# Substitutions in a nanobody against ribosomal protein uS8

The target was small ribosomal subunit protein uS8 from Eumetazoa.

Target sequence: MVCVNVLADALKSINNAEKRGKCPVLIRPCSKLIVRFLTVMMKHGYIGEFEIIDDRRAGKIVANLTGRLNKCGVISPRFGVKWQNNLLPSHQFGFIVLTTSAGIMDHEEARRKHTGGKILGFFF

Starting nanobody, numbered sequentially along the chain: EVQLVESGGGLVQPGRSLTLSCAASGFLSSNAFMGWYRQAPGKQRELVAAILQGSTKYADSVKGRFTISRDNAKNSIYLQMNSLRPEDTALYYCAALDIYRIRYYWGQGTQVTVSS

In silico complex, binder last:
């Protein structure tokens, strides 16, 4: 899907910037999918704050990096997720990001809201 | 049902090396998070190392000394522990996060003791 390709490219840029110790990282274009994914990452402290810059085109994102991110990416193929009730409280591994009818969220939020979805990507 | 079986623990002298193995029975995707936790006496269980799609994460206390690796064909992960210290003494657990069920699995643990 075209929107997922743009997300994959953005996440590659973040991975490359973290490896090289660069901060901030410039991401273009800006899309709602990318912004929502980055928001989940920021909520958990894996990246710093980011700004959306209107450049009269598709926009840009300038994101600050914290050095905590080991890798992020899109998962392919994007299988549907069936929930299990045996989820242990361990956040140290990382997060799976889902697309759901209620929006883009991590796997822990999706479980709390009892919503299913498709796997979009990960960060850890 | 996925079961994780650890092996390779034992008693070793400080400065020596040890390799832990964890084999998963049942199906785990190559996209499953897998890793090692440890619990020292009187302490809480802590993450030691994790691996996903070739990318690795380590606790600060073991970075540079421990290496996690994964063999998808054997459905196994390994922890190479070099330059072992007495503070590395703990019960080491293999763990996995199955992304398709969003479920954690734990092994029974293997004891590592580092002492003279």
């Amino acid at each position: 899907m075209v929107c997922v390709n743009v997300l994959a490219d953005a996440l590659k840029s973040i991975n490359n910037a973290e490896k090289r110790g660069k901060c901030p990282v410039l991401i273009r274009p800006c899309s709602k999918l990318i912004v929502r994914f980055l928001t989940v990452m920021m909520k958990h402290g894996y990246i710093g704050e980011f700004e959306i810059i209107d450049d009269r085109r598709a926009g840009k994102i300038v994101a600050n990096l914290t050095g905590r991110l080991n890798k992020c990416g899109v998962i392919s193929p994007r299988f549907g997720v069936k929930w299990q009730n045996n989820l242990l409280p361990s956040h140290q591994f990382g997060f799976i990001v889902l697309t759901t009818s209620a929006g883009i969220m991590d796997h822990e939020e999706a479980r709390r809201k009892h919503t299913g979805g498709k796997i979009l990507g990960f960060f850890f | 049902e996925v079961q994780l079986v650890e092996s390779g623990g034992g008693l070793v002298q400080p400065g020596r090396s040890l390799t832990l193995s964890c084999a998963a029975s049942g199906f785990l995707s190559s996209n499953a998070f897998m890793g090692w936790y440890r619990q020292a006496p009187g302490k809480q269980r802590e993450l030691v190392a994790a691996i996903l799609q070739g990318s690795t994460k380590y606790a600060d206390s073991v970075k540079g000394r421990f290496t996690i690796s994964r063999d998808n064909a054997k459905n196994s992960i390994y922890l190479q522990m070099n330059s072992l210290r007495p503070e590395d003494t703990a019960l080491y657990y293999c763990a996995a996060l199955d992304i398709y069920r969003i479920r954690y699995y734990w092994g029974q643990g293997t004891q590592v003791t580092v002492s003279s």

All structures and outcomes here are computed predictions that have not been verified by measurement.

## Design 1: Ala50Asn

Ala50, in the binder's CDR2, rested against target Phe93. Relative to the parent, here the starting nanobody, Ala50Asn was predicted to be detrimental to binding. The variant had no reliable binding pose, but a larger, polar amide may have been a poor neighbour for the aromatic ring. The substitution was dropped.

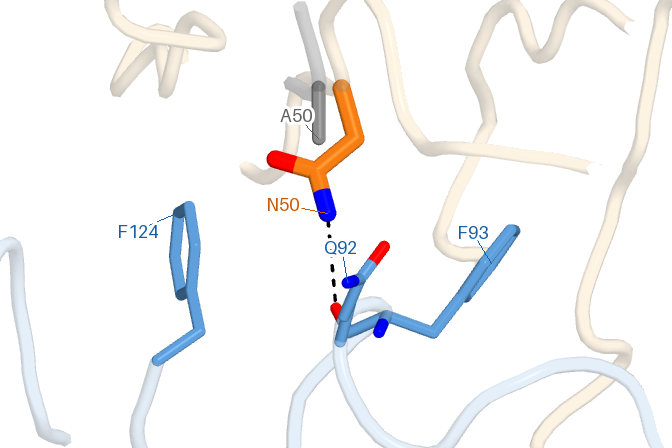
Ala50Asn near target Gln92, Phe93 and Phe124, with the old side chain in gray, the new one in orange and target residues in blue. Dashes in these pictures mark polar contacts in a single prediction; only those that persist from model to model count as bonds in the text.

## Design 2: Phe33Arg

Phe33 in CDR1 touched target Phe93, Gly94, Ile96 and Phe124. Modelling suggested that Phe33Arg greatly loosened binding versus the parent, so it was discarded. Its placement was uncertain, though burying a charge in this hydrophobic patch would probably be costly.

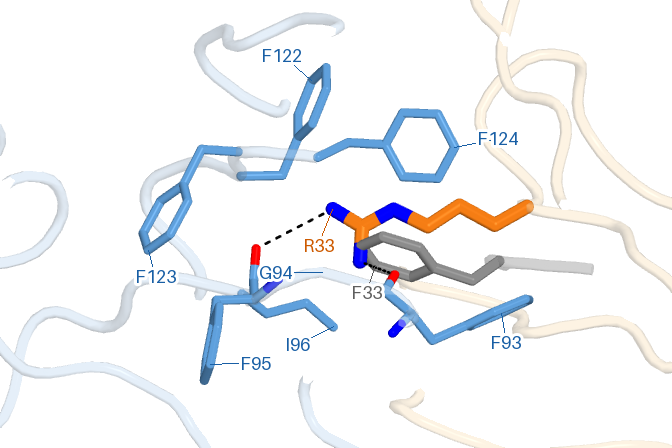
Phe33Arg with target Phe93, Ile96, Phe122 and Phe124.

## Design 3: Ala95Met

Ala95, at the base of CDR3, also contacted target Phe93. The Ala95Met variant looked like a much worse binder than the parent in the prediction and was set aside. No dependable pose emerged, perhaps because methionine needed more room than the site offered.

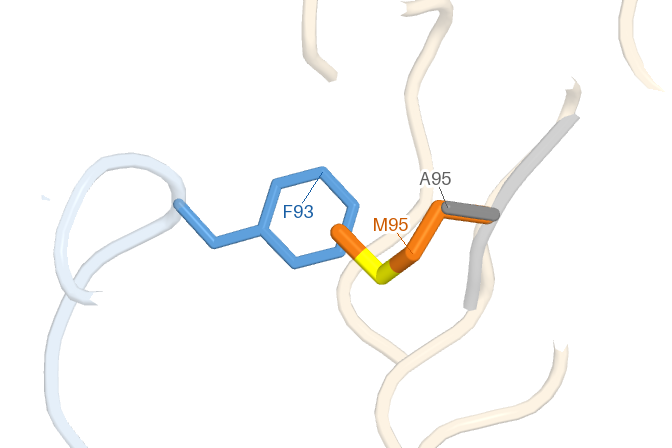
Ala95Met overlaid on the parent's pose, beside target Phe93.

## Design 4: Phe33His + Ser55Ile

Binder Phe33 sat on the patch around target Phe93, while Ser55 in CDR2 met target Lys71 and Phe124. Phe33His + Ser55Ile was flagged for a large predicted affinity loss, and the parent stayed. The new contacts could not be assigned. Histidine's polarity may have hurt, but neither substitution was tested alone.

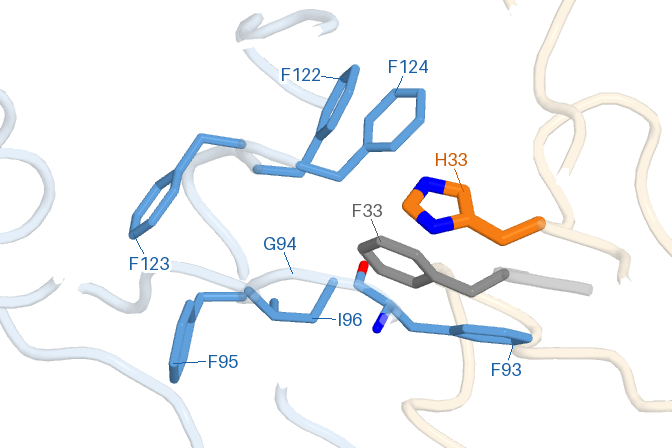
Phe33His among target Phe93, Ile96, Phe122 and Phe124.

## Design 5: Phe33Gln + Leu52Trp + Ile102Met

Alongside binder Phe33 on the hydrophobic patch, Leu52 touched target Phe122 and Phe124. Ile102 in CDR3 reached target Val81, Trp83, Leu98 and His107. Phe33Gln + Leu52Trp + Ile102Met was expected to impair binding relative to the parent and was not kept.

Gln33 contacted target Phe93 and hydrogen-bonded to its backbone, Trp52 added target Ile75, and Met102 exchanged target Leu98 and His107 for Leu88 and Ile96. Binder Lys57 lost its hydrogen bond to the target Phe93 backbone, and Leu97 left target Ile96. Poorer central packing may have outweighed the gains.

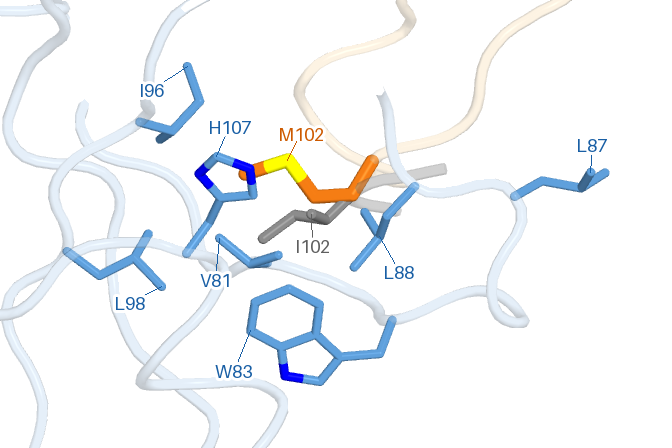
Ile102Met with target Val81, Trp83, Leu88, Ile96, Leu98 and His107.

## Design 6: Met34Asp

Met34 in CDR1 only grazed target Phe93. The model suggested that Met34Asp sharply weakened binding versus the parent, and methionine stayed. There was no trustworthy pose to inspect. This position usually points into the nanobody core, so a charge could have disturbed the support for CDR1.

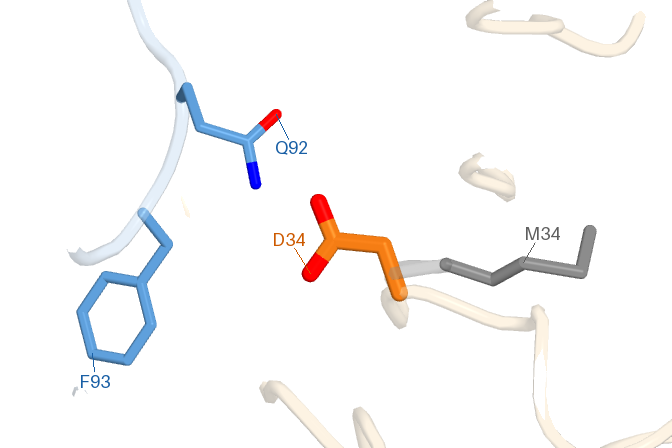
Met34Asp near target Gln92 and Phe93.

## Design 7: Gln53Ile + Ile102Phe

Binder Gln53 touched target Phe122 and hydrogen-bonded through its backbone to target Lys71, while Ile102 lay against target Val81, Trp83, Leu98 and His107. Gln53Ile + Ile102Phe looked like a far poorer binder than the parent when modelled and was rejected. Phenylalanine may have been too bulky, but without a settled pose or separate tests the cause remained open.

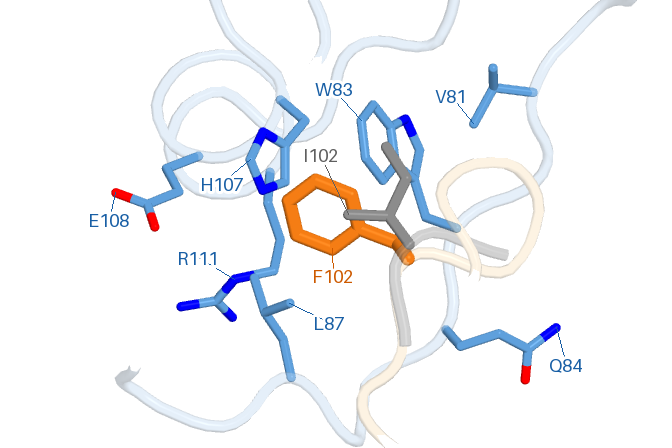
Ile102Phe superimposed on the parent's pose, with target Val81, Trp83, His107 and Arg111.

## Design 8: Thr56Ile

Thr56 in CDR2 made only glancing contact with target Asn70 and Phe124. Thr56Ile drew a flag for a large computed affinity loss and was dropped. The variant could not be placed reliably, and such marginal contacts did not explain the result.

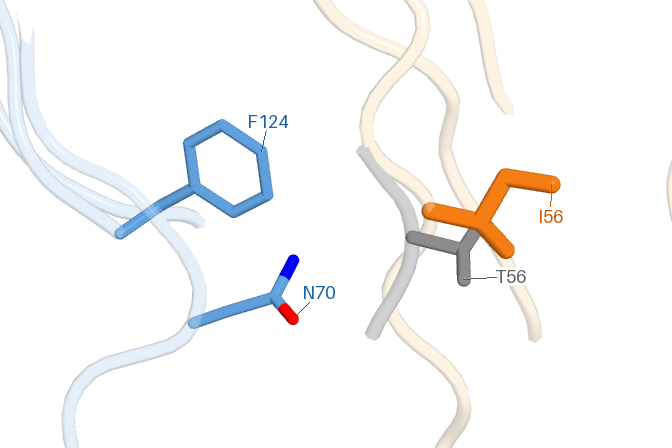
Thr56Ile beside target Asn70 and Phe124.

## Design 9: Thr56Met + Lys57Asn

Next to the peripheral Thr56, binder Lys57 lay against target Asn70 and Phe124 and hydrogen-bonded to the target Phe93 backbone. Thr56Met + Lys57Asn was predicted to be strongly detrimental relative to the parent, which was retained. The pose was unresolved. Asparagine may have lacked lysine's reach, although changing position 56 alone had already been costly.

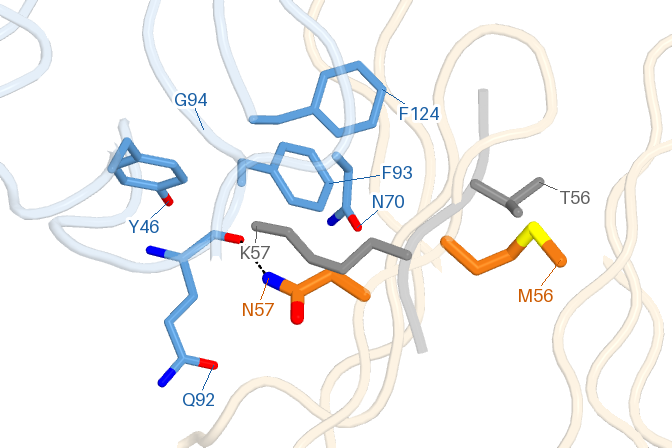
Thr56Met + Lys57Asn with target Tyr46, Asn70, Phe93 and Phe124.

## Design 10: Leu52Phe

Binder Leu52 leaned on target Phe122 and Phe124. The modelled complex suggested that Leu52Phe tightened binding versus the parent, and this design became the new parent.

Phe52 kept both partners, probably fitting their rings better with its broad, flat face. Nearby, binder Ala50 gained target Phe124, while Ala95 drew back from target Phe93.

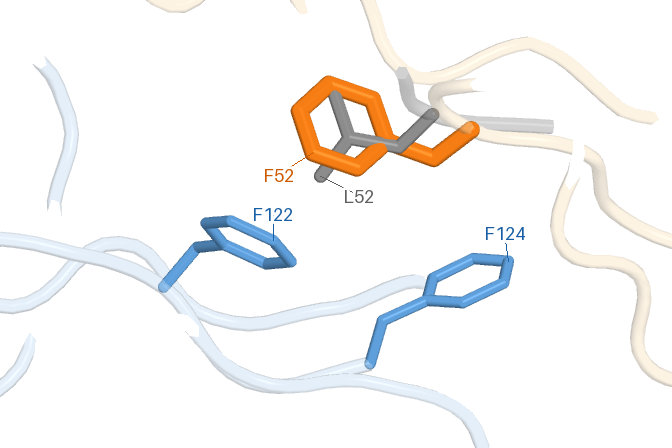
Leu52Phe against target Phe122 and Phe124.

## Design 11: Ala50Phe + Leu97Ile

Binder Ala50 now touched target Phe93 and Phe124, and Leu97 in CDR3 touched target Phe93 and Ile96. In the prediction, Ala50Phe + Leu97Ile looked like a worse binder than the parent and went no further.

Phe50 kept the same partners, while Ile97 traded target Ile96 for Leu88. Binder Tyr37 and Tyr104 picked up target His91, but framework Tyr37 and Leu47 lost target Phe93, and Lys57 lost target Phe124. The added ring may have crowded out its neighbours.

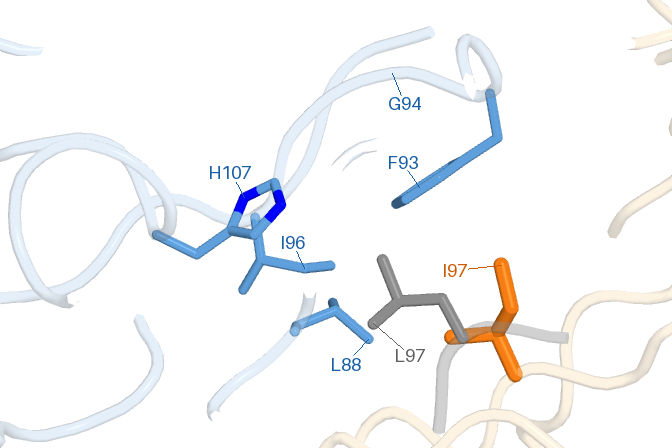
Leu97Ile with target Leu88, Phe93, Ile96 and His107.

## Design 12: Leu97Phe + Tyr100Leu + Ile102Val

In CDR3, Leu97 contacted target Phe93 and Ile96, Tyr100 met target Phe79, and Ile102 reached target Val81, Ile96, Leu98 and His107. Leu97Phe + Tyr100Leu + Ile102Val was flagged for a predicted affinity loss, leaving the parent unchanged.

Phe97 added target His107 and Leu100 held target Phe79, but Val102 retained only target Val81. Binder Tyr104 lost target Pro89 and its hydrogen bond to target His107. Shortening residue 102 was a plausible cause, though it was not isolated.

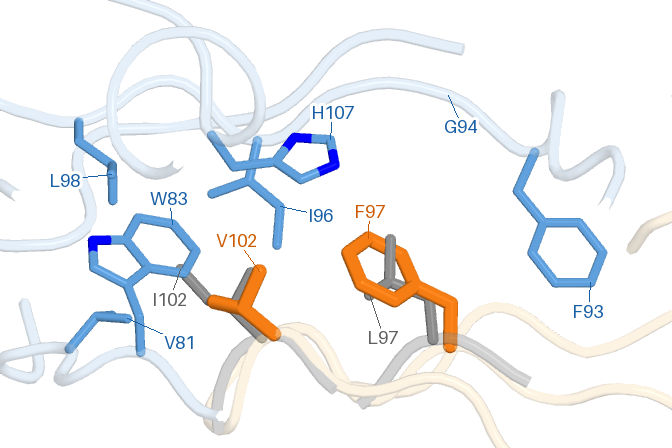
Leu97Phe + Ile102Val with target Val81, Phe93, Ile96, Leu98 and His107.

## Design 13: Ala50Thr + Tyr104Asn

Binder Ala50 adjoined target Phe93 and Phe124. Tyr104 in CDR3 lay against target Pro89 and Phe93, with hydrogen bonds to target Asn86 and His107. Ala50Thr + Tyr104Asn was expected to harm binding severely relative to the parent and was discarded.

Thr50 kept only target Phe124, and Asn104 touched only target Leu88. Binder Leu47 lost target Phe93, and Lys57 lost its bonds to the target backbone. Although binder Ala95 regained contact, the enclosure around target Phe93 seemed to have opened.

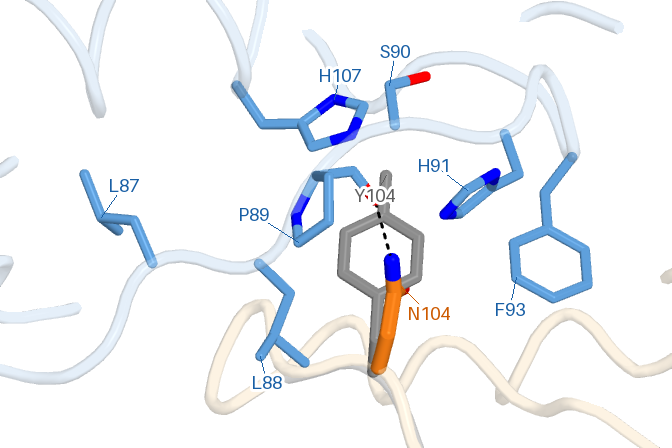
Tyr104Asn near target Leu88, Pro89, Phe93 and His107.

## Design 14: Ala95Leu + Arg103His

Binder Ala95 and Arg103 just brushed target Phe93 and Asn86, respectively. Modelling suggested that Ala95Leu + Arg103His greatly loosened binding versus the parent, so neither was kept. No convincing pose was found. Crowding at position 95 would agree with Ala95Met, but histidine could also have contributed.

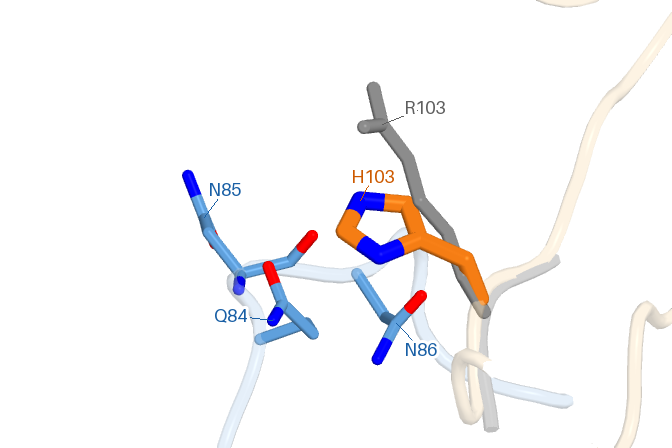
Arg103His laid onto the parent's pose, beside target Gln84, Asn85 and Asn86.

## Design 15: Ile99Leu + Ile102Val + Arg103Tyr

Binder Ile99 touched target Ile75 and Ile96, Ile102 occupied the site around target Val81, and Arg103 skimmed target Asn86. The modelled Ile99Leu + Ile102Val + Arg103Tyr variant looked like a much worse binder than the parent and was dropped. Its contacts were uncertain, but altering both isoleucines may have spoiled the fit of CDR3.

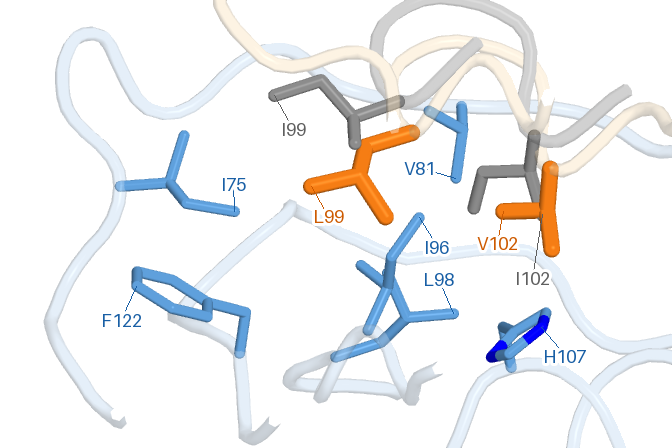
Ile99Leu + Ile102Val overlaid on the parent's pose, with target Ile75, Val81, Ile96 and His107.

## Design 16: Asn31Tyr + Tyr100Leu + Arg103Tyr

Asn31 in CDR1 had no consistent target partner, binder Tyr100 met target Phe79, and Arg103 hardly reached target Asn86. Asn31Tyr + Tyr100Leu + Arg103Tyr was flagged for a predicted affinity gain, and all three joined Leu52Phe in the parent.

Tyr31 contacted target Ile75 and Phe79 and hydrogen-bonded to the target Ser76 backbone. Leu100 kept target Phe79 and formed a backbone-to-backbone hydrogen bond with target Lys82, while Tyr103 lay along target Gln84 and Asn86. Binder Tyr37 gained a bond to the target His91 backbone, although binder Lys57 and Tyr104 lost bonds to target Gln92 and His107, respectively. The wider footprint probably helped, but no single substitution could be credited.

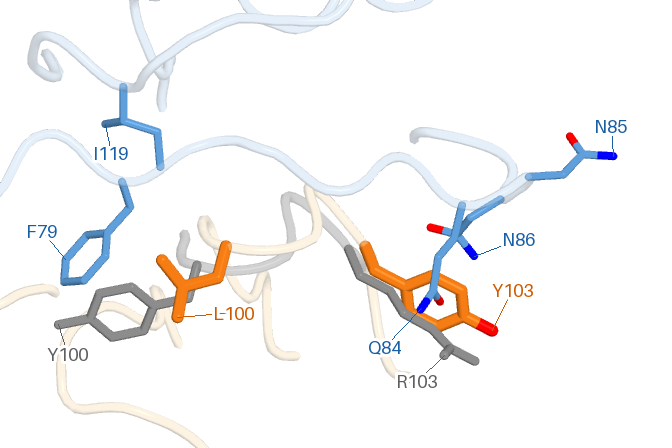
Tyr100Leu + Arg103Tyr with target Phe79, Gln84, Asn86 and Ile119.

## Design 17: Phe33Ile + Leu97Phe

Binder Phe33 touched target Phe93, Phe122 and Phe124, and Leu97 touched target Phe93 and Ile96. Phe33Ile + Leu97Phe was predicted to benefit binding relative to the parent, and both were carried forward.

Ile33 kept target Phe93 and Phe124, while Phe97 held its partners and added target His107. Binder Ala50 regained target Phe124, and Lys57 left target Asn70. Shrinking one hydrophobic side chain while enlarging another may have distributed bulk better over the patch.

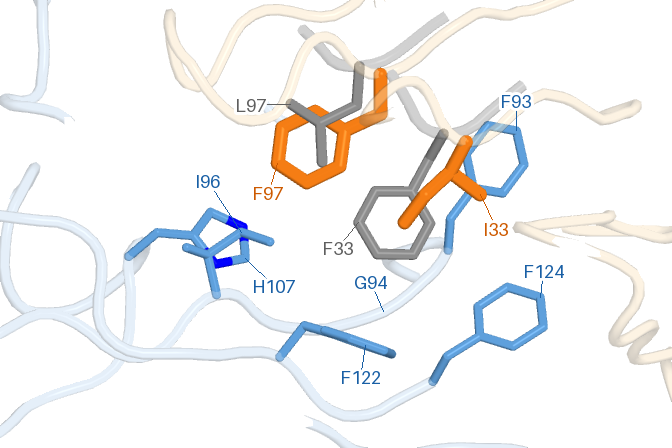
Phe33Ile + Leu97Phe with target Phe93, Ile96, His107, Phe122 and Phe124.

## Design 18: Ile51Met + Ser55Trp + Tyr103Gln

Binder Ile51 grazed target Phe124, Ser55 met target Lys71 and Phe124, and Tyr103 covered target Gln84 and Asn86. The modelled complex suggested that Ile51Met + Ser55Trp + Tyr103Gln greatly weakened binding, so the parent stayed.

Met51 had no persistent contact, Trp55 exchanged target Lys71 for Asn70, and Gln103 kept only target Gln84. Binder Phe52 and Ile99 gained contacts, but Tyr37 lost target Pro89 and its bond to target His91, and Ala50 lost target Phe124. Added bulk at one edge and reduced packing at the other may have shifted the binder.

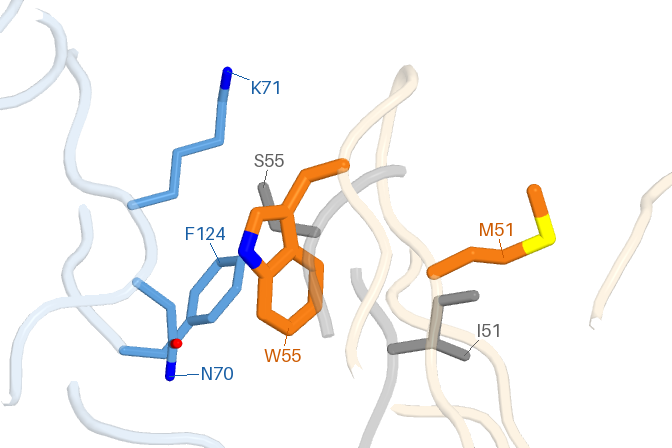
Ile51Met + Ser55Trp near target Asn70, Lys71 and Phe124.

## The final design

Design 17 was the best overall, with predicted binding far better than that of the starting nanobody. It carried Asn31Tyr + Phe33Ile + Leu52Phe + Leu97Phe + Tyr100Leu + Arg103Tyr, and its interface was modelled with confidence.

Final sequence: EVQLVESGGGLVQPGRSLTLSCAASGFLSSYAIMGWYRQAPGKQRELVAAIFQGSTKYADSVKGRFTISRDNAKNSIYLQMNSLRPEDTALYYCAAFDILRIYYYWGQGTQVTVSS

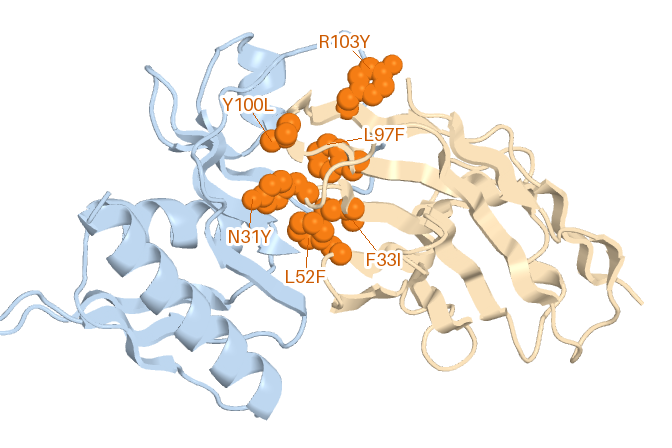
The final complex, with the target in pale blue, the binder in pale orange and side chains that differ from the start as orange spheres.

## What this target wants from a binder

The predictions favored a hydrophobic enclosure around target Phe93, built from binder Ile33, Tyr37, Leu47, Phe97 and Tyr104, with small alanines at 50 and 95. Beside it, target Phe122 and Phe124 suited Phe52, the only substitution to improve predicted binding on its own.

In CDR3, the favored designs kept Ile99 against target Ile75 and Ile96, and Ile102 against target Val81 and His107. They also retained the long Lys57 in CDR2, which reached the target Phe93 backbone. At the edges, binder Tyr31, Leu100 and Tyr103 were favored as a group.

The predictions argued against polar or charged residues at binder position 33, aspartate at 34, larger side chains at 50 or 95, and replacing Thr56. Every design that replaced binder Ser55, Ile102 or Tyr104 also fared worse, although always alongside other substitutions.